Interviewer: A tyrosine beside a methionine marks this site on our target, a DUF4358 domain-containing protein from Erysipelotrichaceae.

The target sequence is: MKLQKILTAAMVLVSLSACRTEEPADREELTVSSIADALLECYDVPMTEEDSASLENLLRISPDSFSDAKGYLSEEQDGQLLFVAEAADDETAAEIYDAMSYYLSSLQNTASMYSPNELKMLNDGYLVTREHFVILSVCADRTAVEKQAAAIF

The starting 90-residue minibinder is: MYEEAVEIYENFKDYPGFLEYYKLVLEKIKDIKKKVSDYEEARQPFIEFMEEIKEKVKGKPLLFLPIKQVGFNIFEARMNDPNLTLPGEN

Folding the sequences together gives this model.
């Protein structure tokens, strides 16, 4: 039975108390690595990890934007990818989200000239901000990614 | 298209292998333009060429991704403006 560690976020209902940080006494702490490892289970192709400097170059974003980040690209070169980044605050998370959104649009523009199948997968891209994590996933199984992300958060 | 290609080029021009394949892309666009002026007729040979590049850089997705993006953007830019100077063309 997977634990809802969304803070217990059951706790979304308690998000009114979000004006004060709840102490994470018995909760499993989320990290870029733990989120990425869980989401990678949804990918059915080999994925190559790319370092944060490469991710910064792809996203055209300042080096100081990430508190932590991991990027993965499909070795099949079919357009599948996973980027997971952590921001220090809401403003930086919004900047990272915008950079990922712009990058996704840029990939869609290229695919529109080249590959209808890749474009269709990109149009199903999963881009969310959860807490101070920003996730961009382009996966052949979008439904699996959504379910896994919901289980994590 | 052109502005996006410039940004990608500037961001990756020092990445190992990028310039070699980018120059092949530039030469292919030049060769296609010599033979075909119609956009739709030029597009298919360019797509086929980019598939050849994909095979040559198999296993290096961080290299292929920017080559693919810049390649299709400069192809579009050249087809729309034959006199435009593309990034790195001088």
């Amino acid at each position: 039975m997977k634990l809802q560690k969304i803070l217990t976020a059951a706790m979304v209902l308690v998000s009114l108390s979000a004006c004060r940080t709840e102490e994470p006494a018995d909760r499993e702490e989320l990290t870029v690595s733990s989120i990425a490892d869980a989401l990678l289970e949804c990918y059915d192709v080999p994925m190559t990890e790319e370092d944060s400097a490469s991710l910064e170059n792809l996203l055209r974003i300042s080096p100081d934007s990430f508190s932590d980040a991991k990027g993965y690209l499909s070795e099949e070169q079919d357009g599948q990818l996973l980027f997971v980044a952590e921001a220090a605050d809401d403003e930086t998370a919004a900047e990272i989200y915008d950079a990922m959104s712009y990058y996704l649009s840029s990939l869609q523009n290229t695919a529109s000239m080249y590959s209808p199948n890749e474009l269709k997968m990109l149009n199903d891209g999963y881009l969310v901000t959860r807490e101070h994590f920003v996730i961009l996933s382009v996966c052949a199984d979008r439904t699996a990614v959504e379910k896994q992300a919901a289980a994590i958060f | 298209m052109y502005e996006e290609a410039v940004e990608i080029y500037e961001n990756f021009k020092d990445y190992p292998g990028f310039l070699e394949y980018y120059k092949l892309v530039l030469e292919k666009i030049k060769d296609i333009k010599k033979k075909v002026s119609d956009y739709e007729e030029a597009r298919q040979p360019f797509i086929e060429f980019m598939e050849e590049i994909k095979e040559k850089v198999k296993g290096k997705p961080l290299l292929f991704l920017p080559i693919k993006q810049v390649g299709f953007n400069i192809f579009e830019a050249r087809m729309n403006d034959p006199n435009l100077t593309l990034p790195g063309e001088n």

Designer: Every structure and binding effect here is a computed prediction, with no laboratory measurement behind it.

Interviewer: In the binder's second helix, Lys33 has no steady target contact. Does K33V bind more tightly than the start?

Designer: Yes, it is predicted to, and becomes the running best. Val33 makes no steady contact either, so the effect is presumably indirect. Binder Asn73 gains a hydrogen bond to target Thr110, while binder Glu4 loses its bond to target Tyr102.

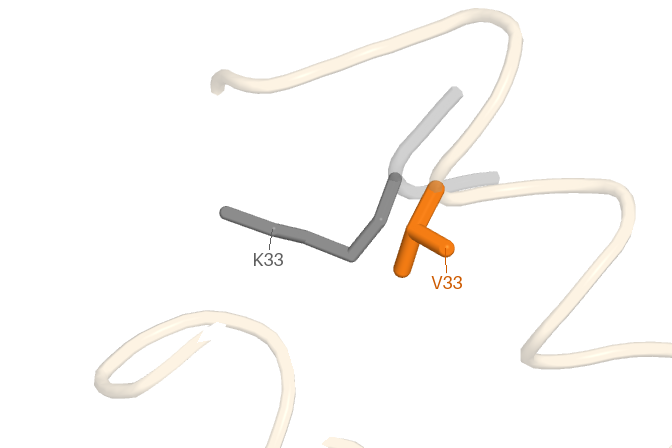
K33V, with old side chains gray, new ones orange and target residues blue, though none is close enough here. The close-ups each come from a single predicted structure, whose polar contacts are dashed; only those that persist from model to model count as bonds in the text.

Interviewer: Binder Glu4 forms a salt bridge with target Arg60, and binder Arg43 hydrogen-bonds to target Met113's backbone. Is E4K+R43L likely to gain or lose affinity?

Designer: Likely to lose it. Both interactions disappear, and Lys4 only grazes target Tyr102 and Ser106. A positive charge near Arg60 may be unwelcome.

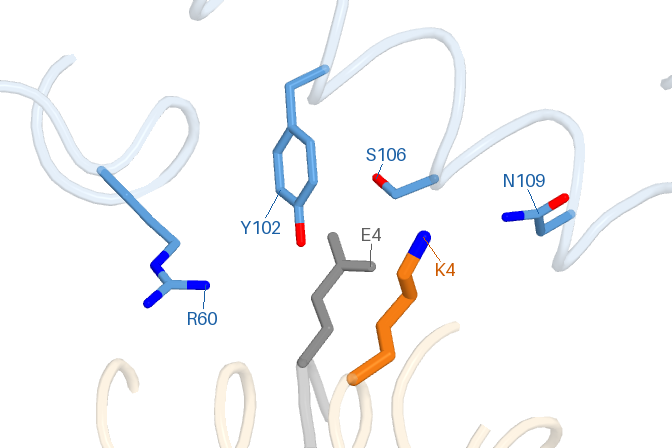
E4K with target Arg60, Tyr102 and Ser106.

Interviewer: Binder Phe12 rests against target Asn57 and Leu58, while binder Asn73 hydrogen-bonds to target Asn109 and Thr110. Does F12Y+N73L compromise binding?

Designer: Yes, predicted binding suffers. Tyr12 scarcely reaches its partners, and leucine cannot make Asn73's side-chain hydrogen bonds. Either change could be responsible.

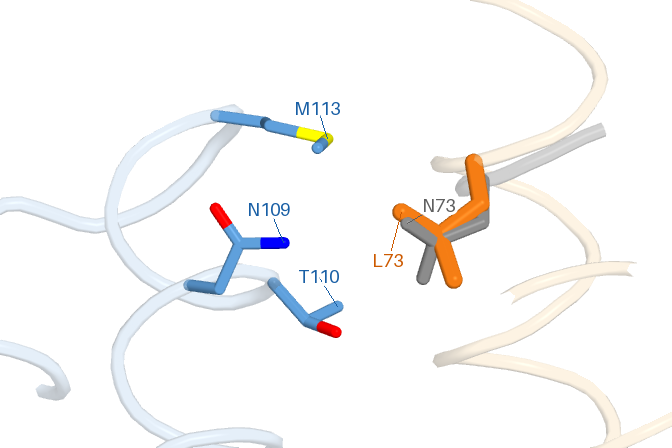
N73L with target Asn109, Thr110 and Met113.

Interviewer: In the binder's fourth helix, Phe64 meets target Gln77, and Gln69 hydrogen-bonds to target Ser106 and touches Leu107. Does F64L+Q69R bind more tightly?

Designer: No, predicted binding is far weaker. The binder cannot be placed reliably, leaving no contacts to interpret. Perhaps a long, charged arginine fits poorly there, but losing the ring could also matter.

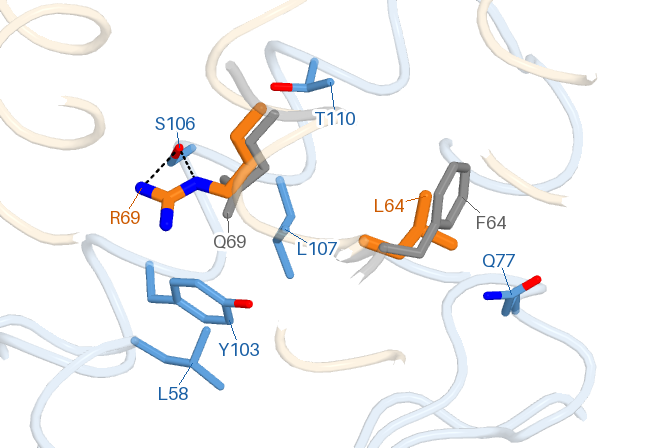
F64L+Q69R with target Gln77, Ser106, Leu107 and Thr110.

Interviewer: Would R43L alone, giving up that bond to target Met113, gain or lose affinity?

Designer: Likely neither, so the running best stands. Leu43 just brushes Met113, and binder Glu4's salt bridge also lapses. This suggests the earlier pair's loss involves Lys4, and more than a missing bridge.

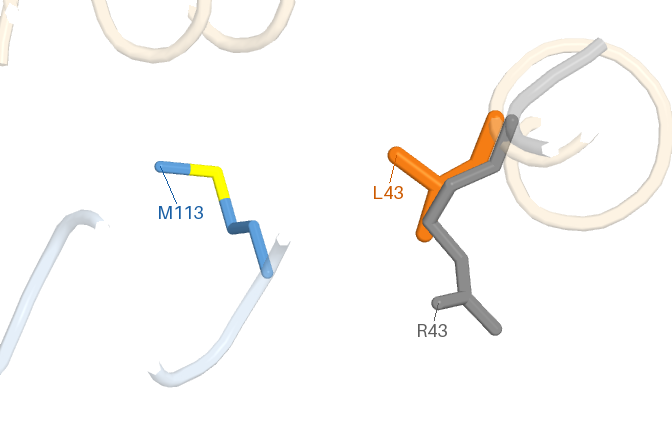
R43L with target Met113.

Interviewer: The backbone of binder loop residue Gly59 hydrogen-bonds to target Gln77, and binder Pro61 lies against target Leu73 and Ser74. Does G59K+P61Y compromise binding?

Designer: Yes, in the prediction. Tyr61 reaches Leu73 and Gln77, but the backbone bond shifts to binder Lys58, and binder Phe64 loses Gln77. Glycine and proline may shape this turn into the fourth helix.

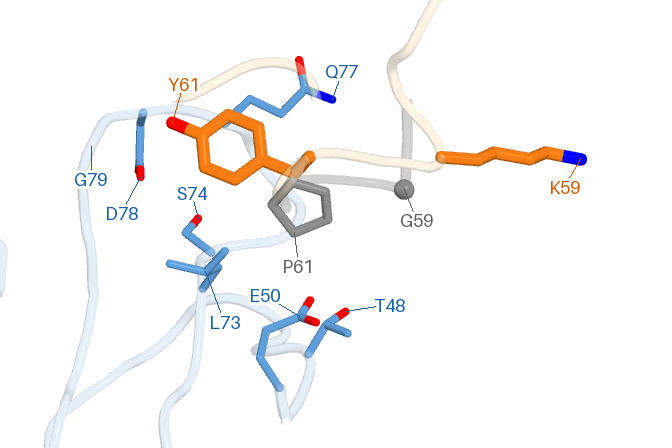
G59K+P61Y with target Leu73, Ser74 and Gln77.

Interviewer: Binder Glu7 forms a salt bridge with target Arg60, and binder Ile47 touches target Tyr114. Does E7Q+I47M bind more tightly?

Designer: No, modelled binding is weaker. Both keep their partners, but Gln7 offers no charge pairing. That loss, or methionine's flexibility, may be the cost.

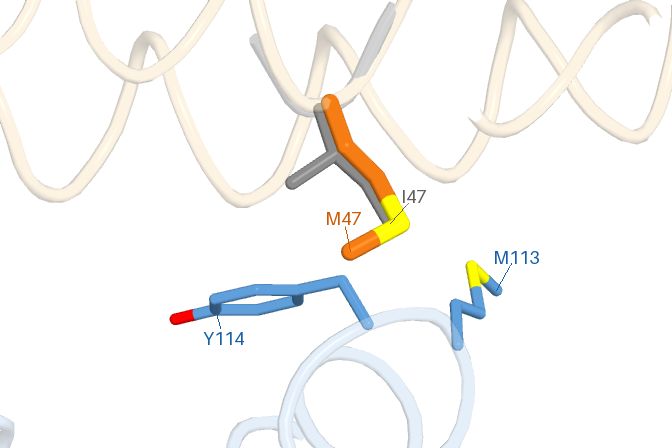
I47M with target Met113 and Tyr114.

Interviewer: Binder Met50 has no steady target contact, and binder Glu76 only skims target Met113. Should M50I+E76Y gain or lose affinity?

Designer: It is expected to gain, and both changes carry forward. Ile50 meets target Tyr114, binder Glu51 hydrogen-bonds to that tyrosine, and Tyr76 settles against Met113. Better coverage of this largely nonpolar patch probably helps.

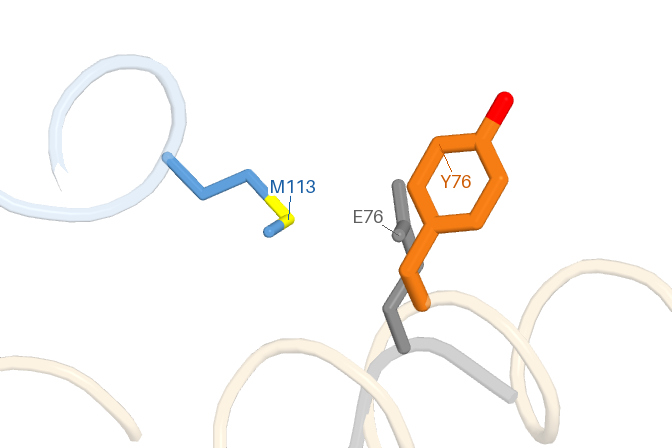
E76Y with target Met113.

Interviewer: Binder Phe12 contacts target Leu58, and binder Ile47 still meets target Tyr114. Does F12V+I47M compromise binding?

Designer: Yes, predicted binding falls sharply. Val12 has no steady contact, Met47 hardly reaches Tyr114, and binder Tyr76 slips off target Met113. Two separate patches seem to loosen together.

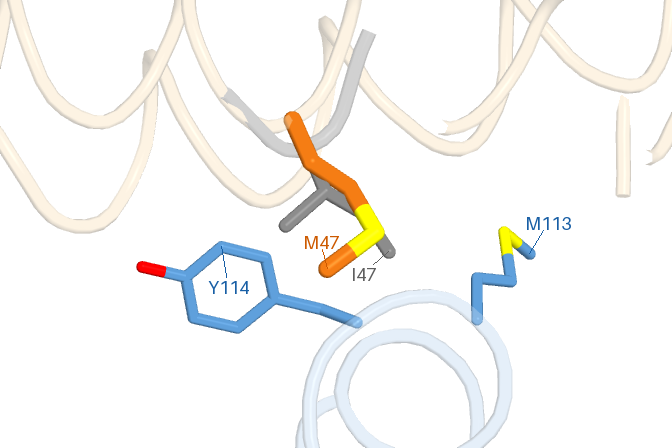
I47M with target Met113 and Tyr114.

Interviewer: Binder Ile8 grazes target Arg60, and binder Arg43 bonds to target Met113's backbone. Does I8L+R43E bind more tightly?

Designer: No, it is predicted to be far weaker. Leu8 still grazes Arg60, Glu43 loses the backbone bond, and binder Glu51 leaves target Tyr114. Since leucine is tolerated at 43, negative charge may be the trouble, though Leu8 could equally disturb the fold.

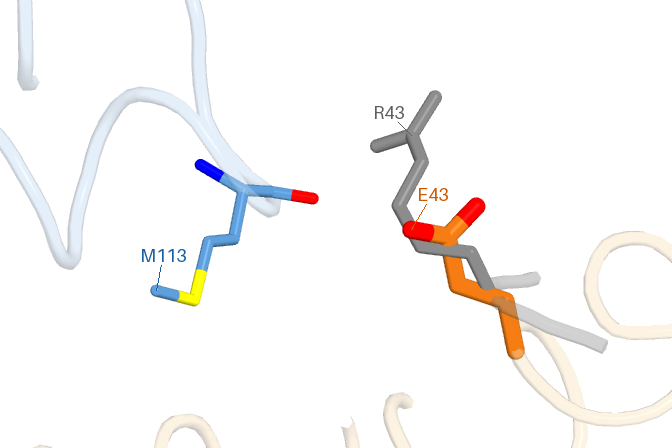
R43E with target Met113.

Interviewer: Back to binder Glu7, paired with target Arg60, and binder Ile47, against target Tyr114. Is E7Y+I47V likely to gain or lose affinity?

Designer: Likely to gain, making it the running best. Tyr7 lies along Arg60 and hydrogen-bonds to target Asn57's backbone, while Val47 keeps Tyr114. The ring may compensate for the lost charge as glutamine cannot, and valine retains isoleucine's branching, but their contributions aren't separated.

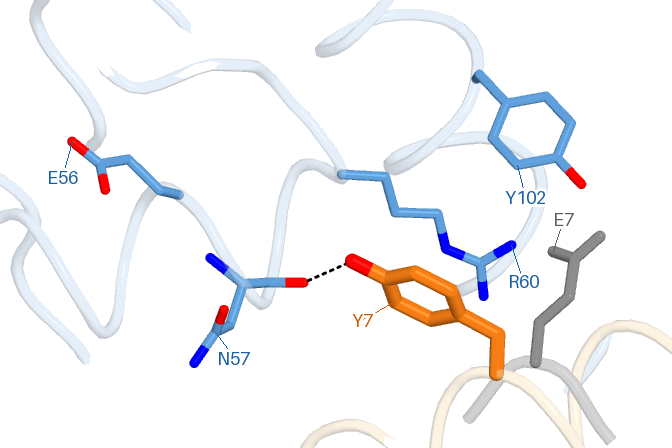
E7Y with target Asn57 and Arg60.

Interviewer: Binder loop residues Asp81 and Leu84 lack steady target contacts. Does D81N+L84A compromise binding?

Designer: No, predicted binding is intact, probably because the replacements also stay off the interface. Neither is kept.

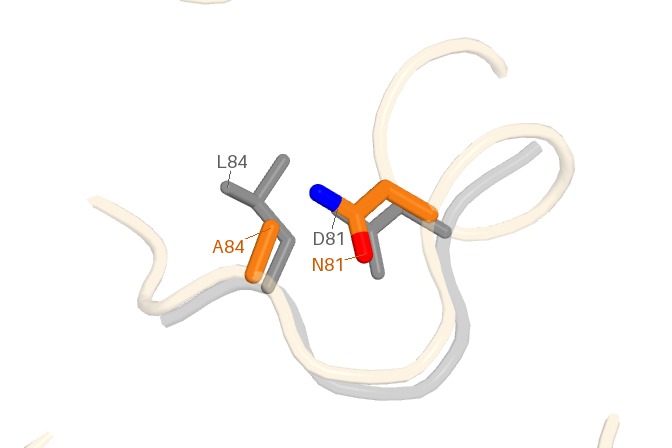
D81N+L84A, with no target residue close enough to draw.

Interviewer: Val70, in the binder's fourth helix, has no lasting target contact either. Does V70A bind more tightly?

Designer: No, computed binding is essentially unchanged, so valine stays. Binder Gln69 gains a bond to target Ser106's backbone, but Ala70 itself engages nothing, which may explain the tolerance.

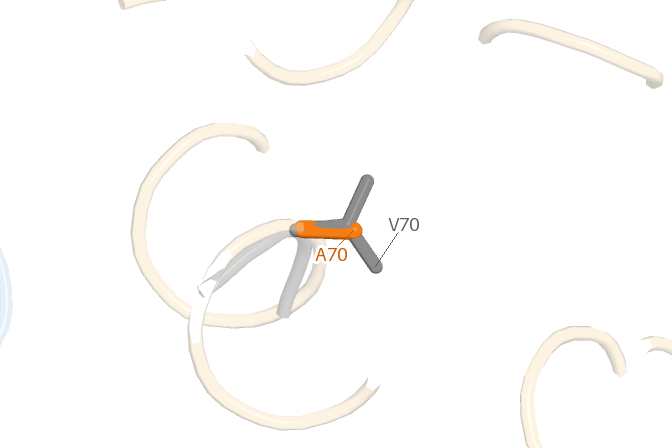
V70A, with no target residue close enough to draw.

Interviewer: Binder Glu51 hydrogen-bonds to target Tyr114, and binder Tyr76 covers target Met113. Would E51S+Y76R gain or lose affinity?

Designer: Predicted affinity holds, and the running best stays. Ser51 only brushes Tyr114, so that bond looks dispensable. Arg76 still contacts Met113, perhaps using its long carbon chain in place of the ring.

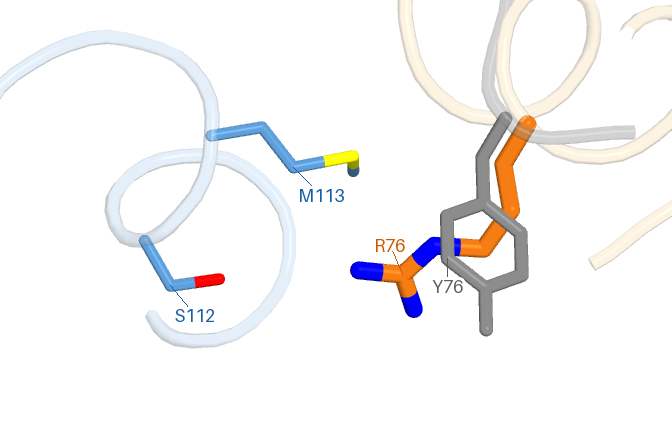
Y76R with target Ser112 and Met113.

Interviewer: Binder Lys34 and Pro66, in the second and fourth helices, have no steady target contacts. Does K34S+P66L compromise binding?

Designer: It doesn't; it strengthens predicted binding, and both are kept. Ser34 stays off the interface and Leu66 just reaches target Leu58, while binder Tyr7, Phe12 and Pro61 gain contact with target Asn57, Ser54 and Thr48, respectively. Removing a proline may steady the helix, though the direct contacts explain little.

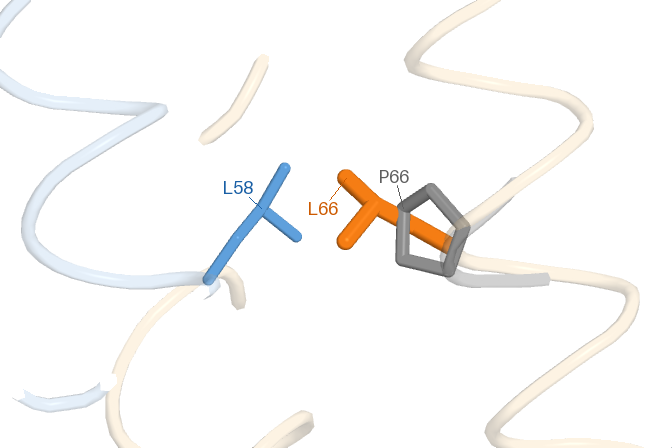
P66L with target Leu58.

Interviewer: Binder Arg43 touches and hydrogen-bonds to target Met113, and binder Glu51 leans on target Tyr114. Does R43K+E51L bind more tightly?

Designer: No, modelled binding is about the same, and neither is kept. Lys43 loses the hydrogen bond, but it and Leu51 still touch their partners, which apparently suffices.

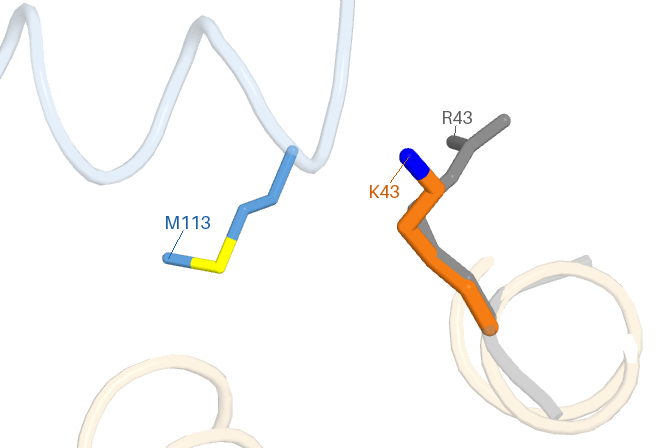
R43K with target Met113.

Interviewer: Which design is best overall?

Designer: The one carrying E7Y+K33V+K34S+I47V+M50I+P66L+E76Y. It is predicted to bind far better than the start, with a confidently modelled interface.

Its sequence is: MYEEAVYIYENFKDYPGFLEYYKLVLEKIKDIVSKVSDYEEARQPFVEFIEEIKEKVKGKPLLFLLIKQVGFNIFYARMNDPNLTLPGEN

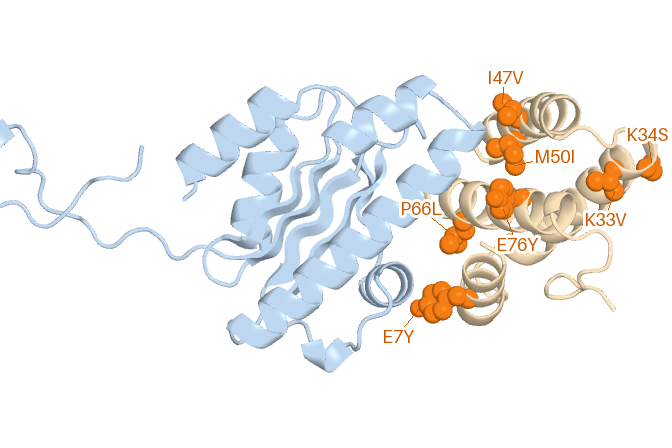
The final complex, target pale blue and binder pale orange, with side chains that differ from the start as orange spheres.

Interviewer: What does this target want from a binder?

Designer: The predictions favor nonpolar cover around target Met113 and Tyr114: branched side chains at binder positions 47 and 50, Phe72's ring, and a large residue at 76. Binder Lys68 adds a salt bridge to target Glu118, while positions 43 and 51 tolerate some variety.

Around target Asn57, Leu58 and Arg60, they favor glutamate at binder position 4, tyrosine at 7 and phenylalanine at 12. Elsewhere they favor keeping binder Gly59, Pro61 and Phe64 by target Leu73 and Gln77, and binder Gln69 by target Ser106, with leucine at 66 in that helix.

Most evidence comes from paired changes, so individual blame is uncertain. Still, the predictions argue against giving the binder lysine at 4, a small residue at 12, negative charge at 43, methionine at 47, bulky replacements at 59 and 61, or arginine at 69 together with leucine at 64.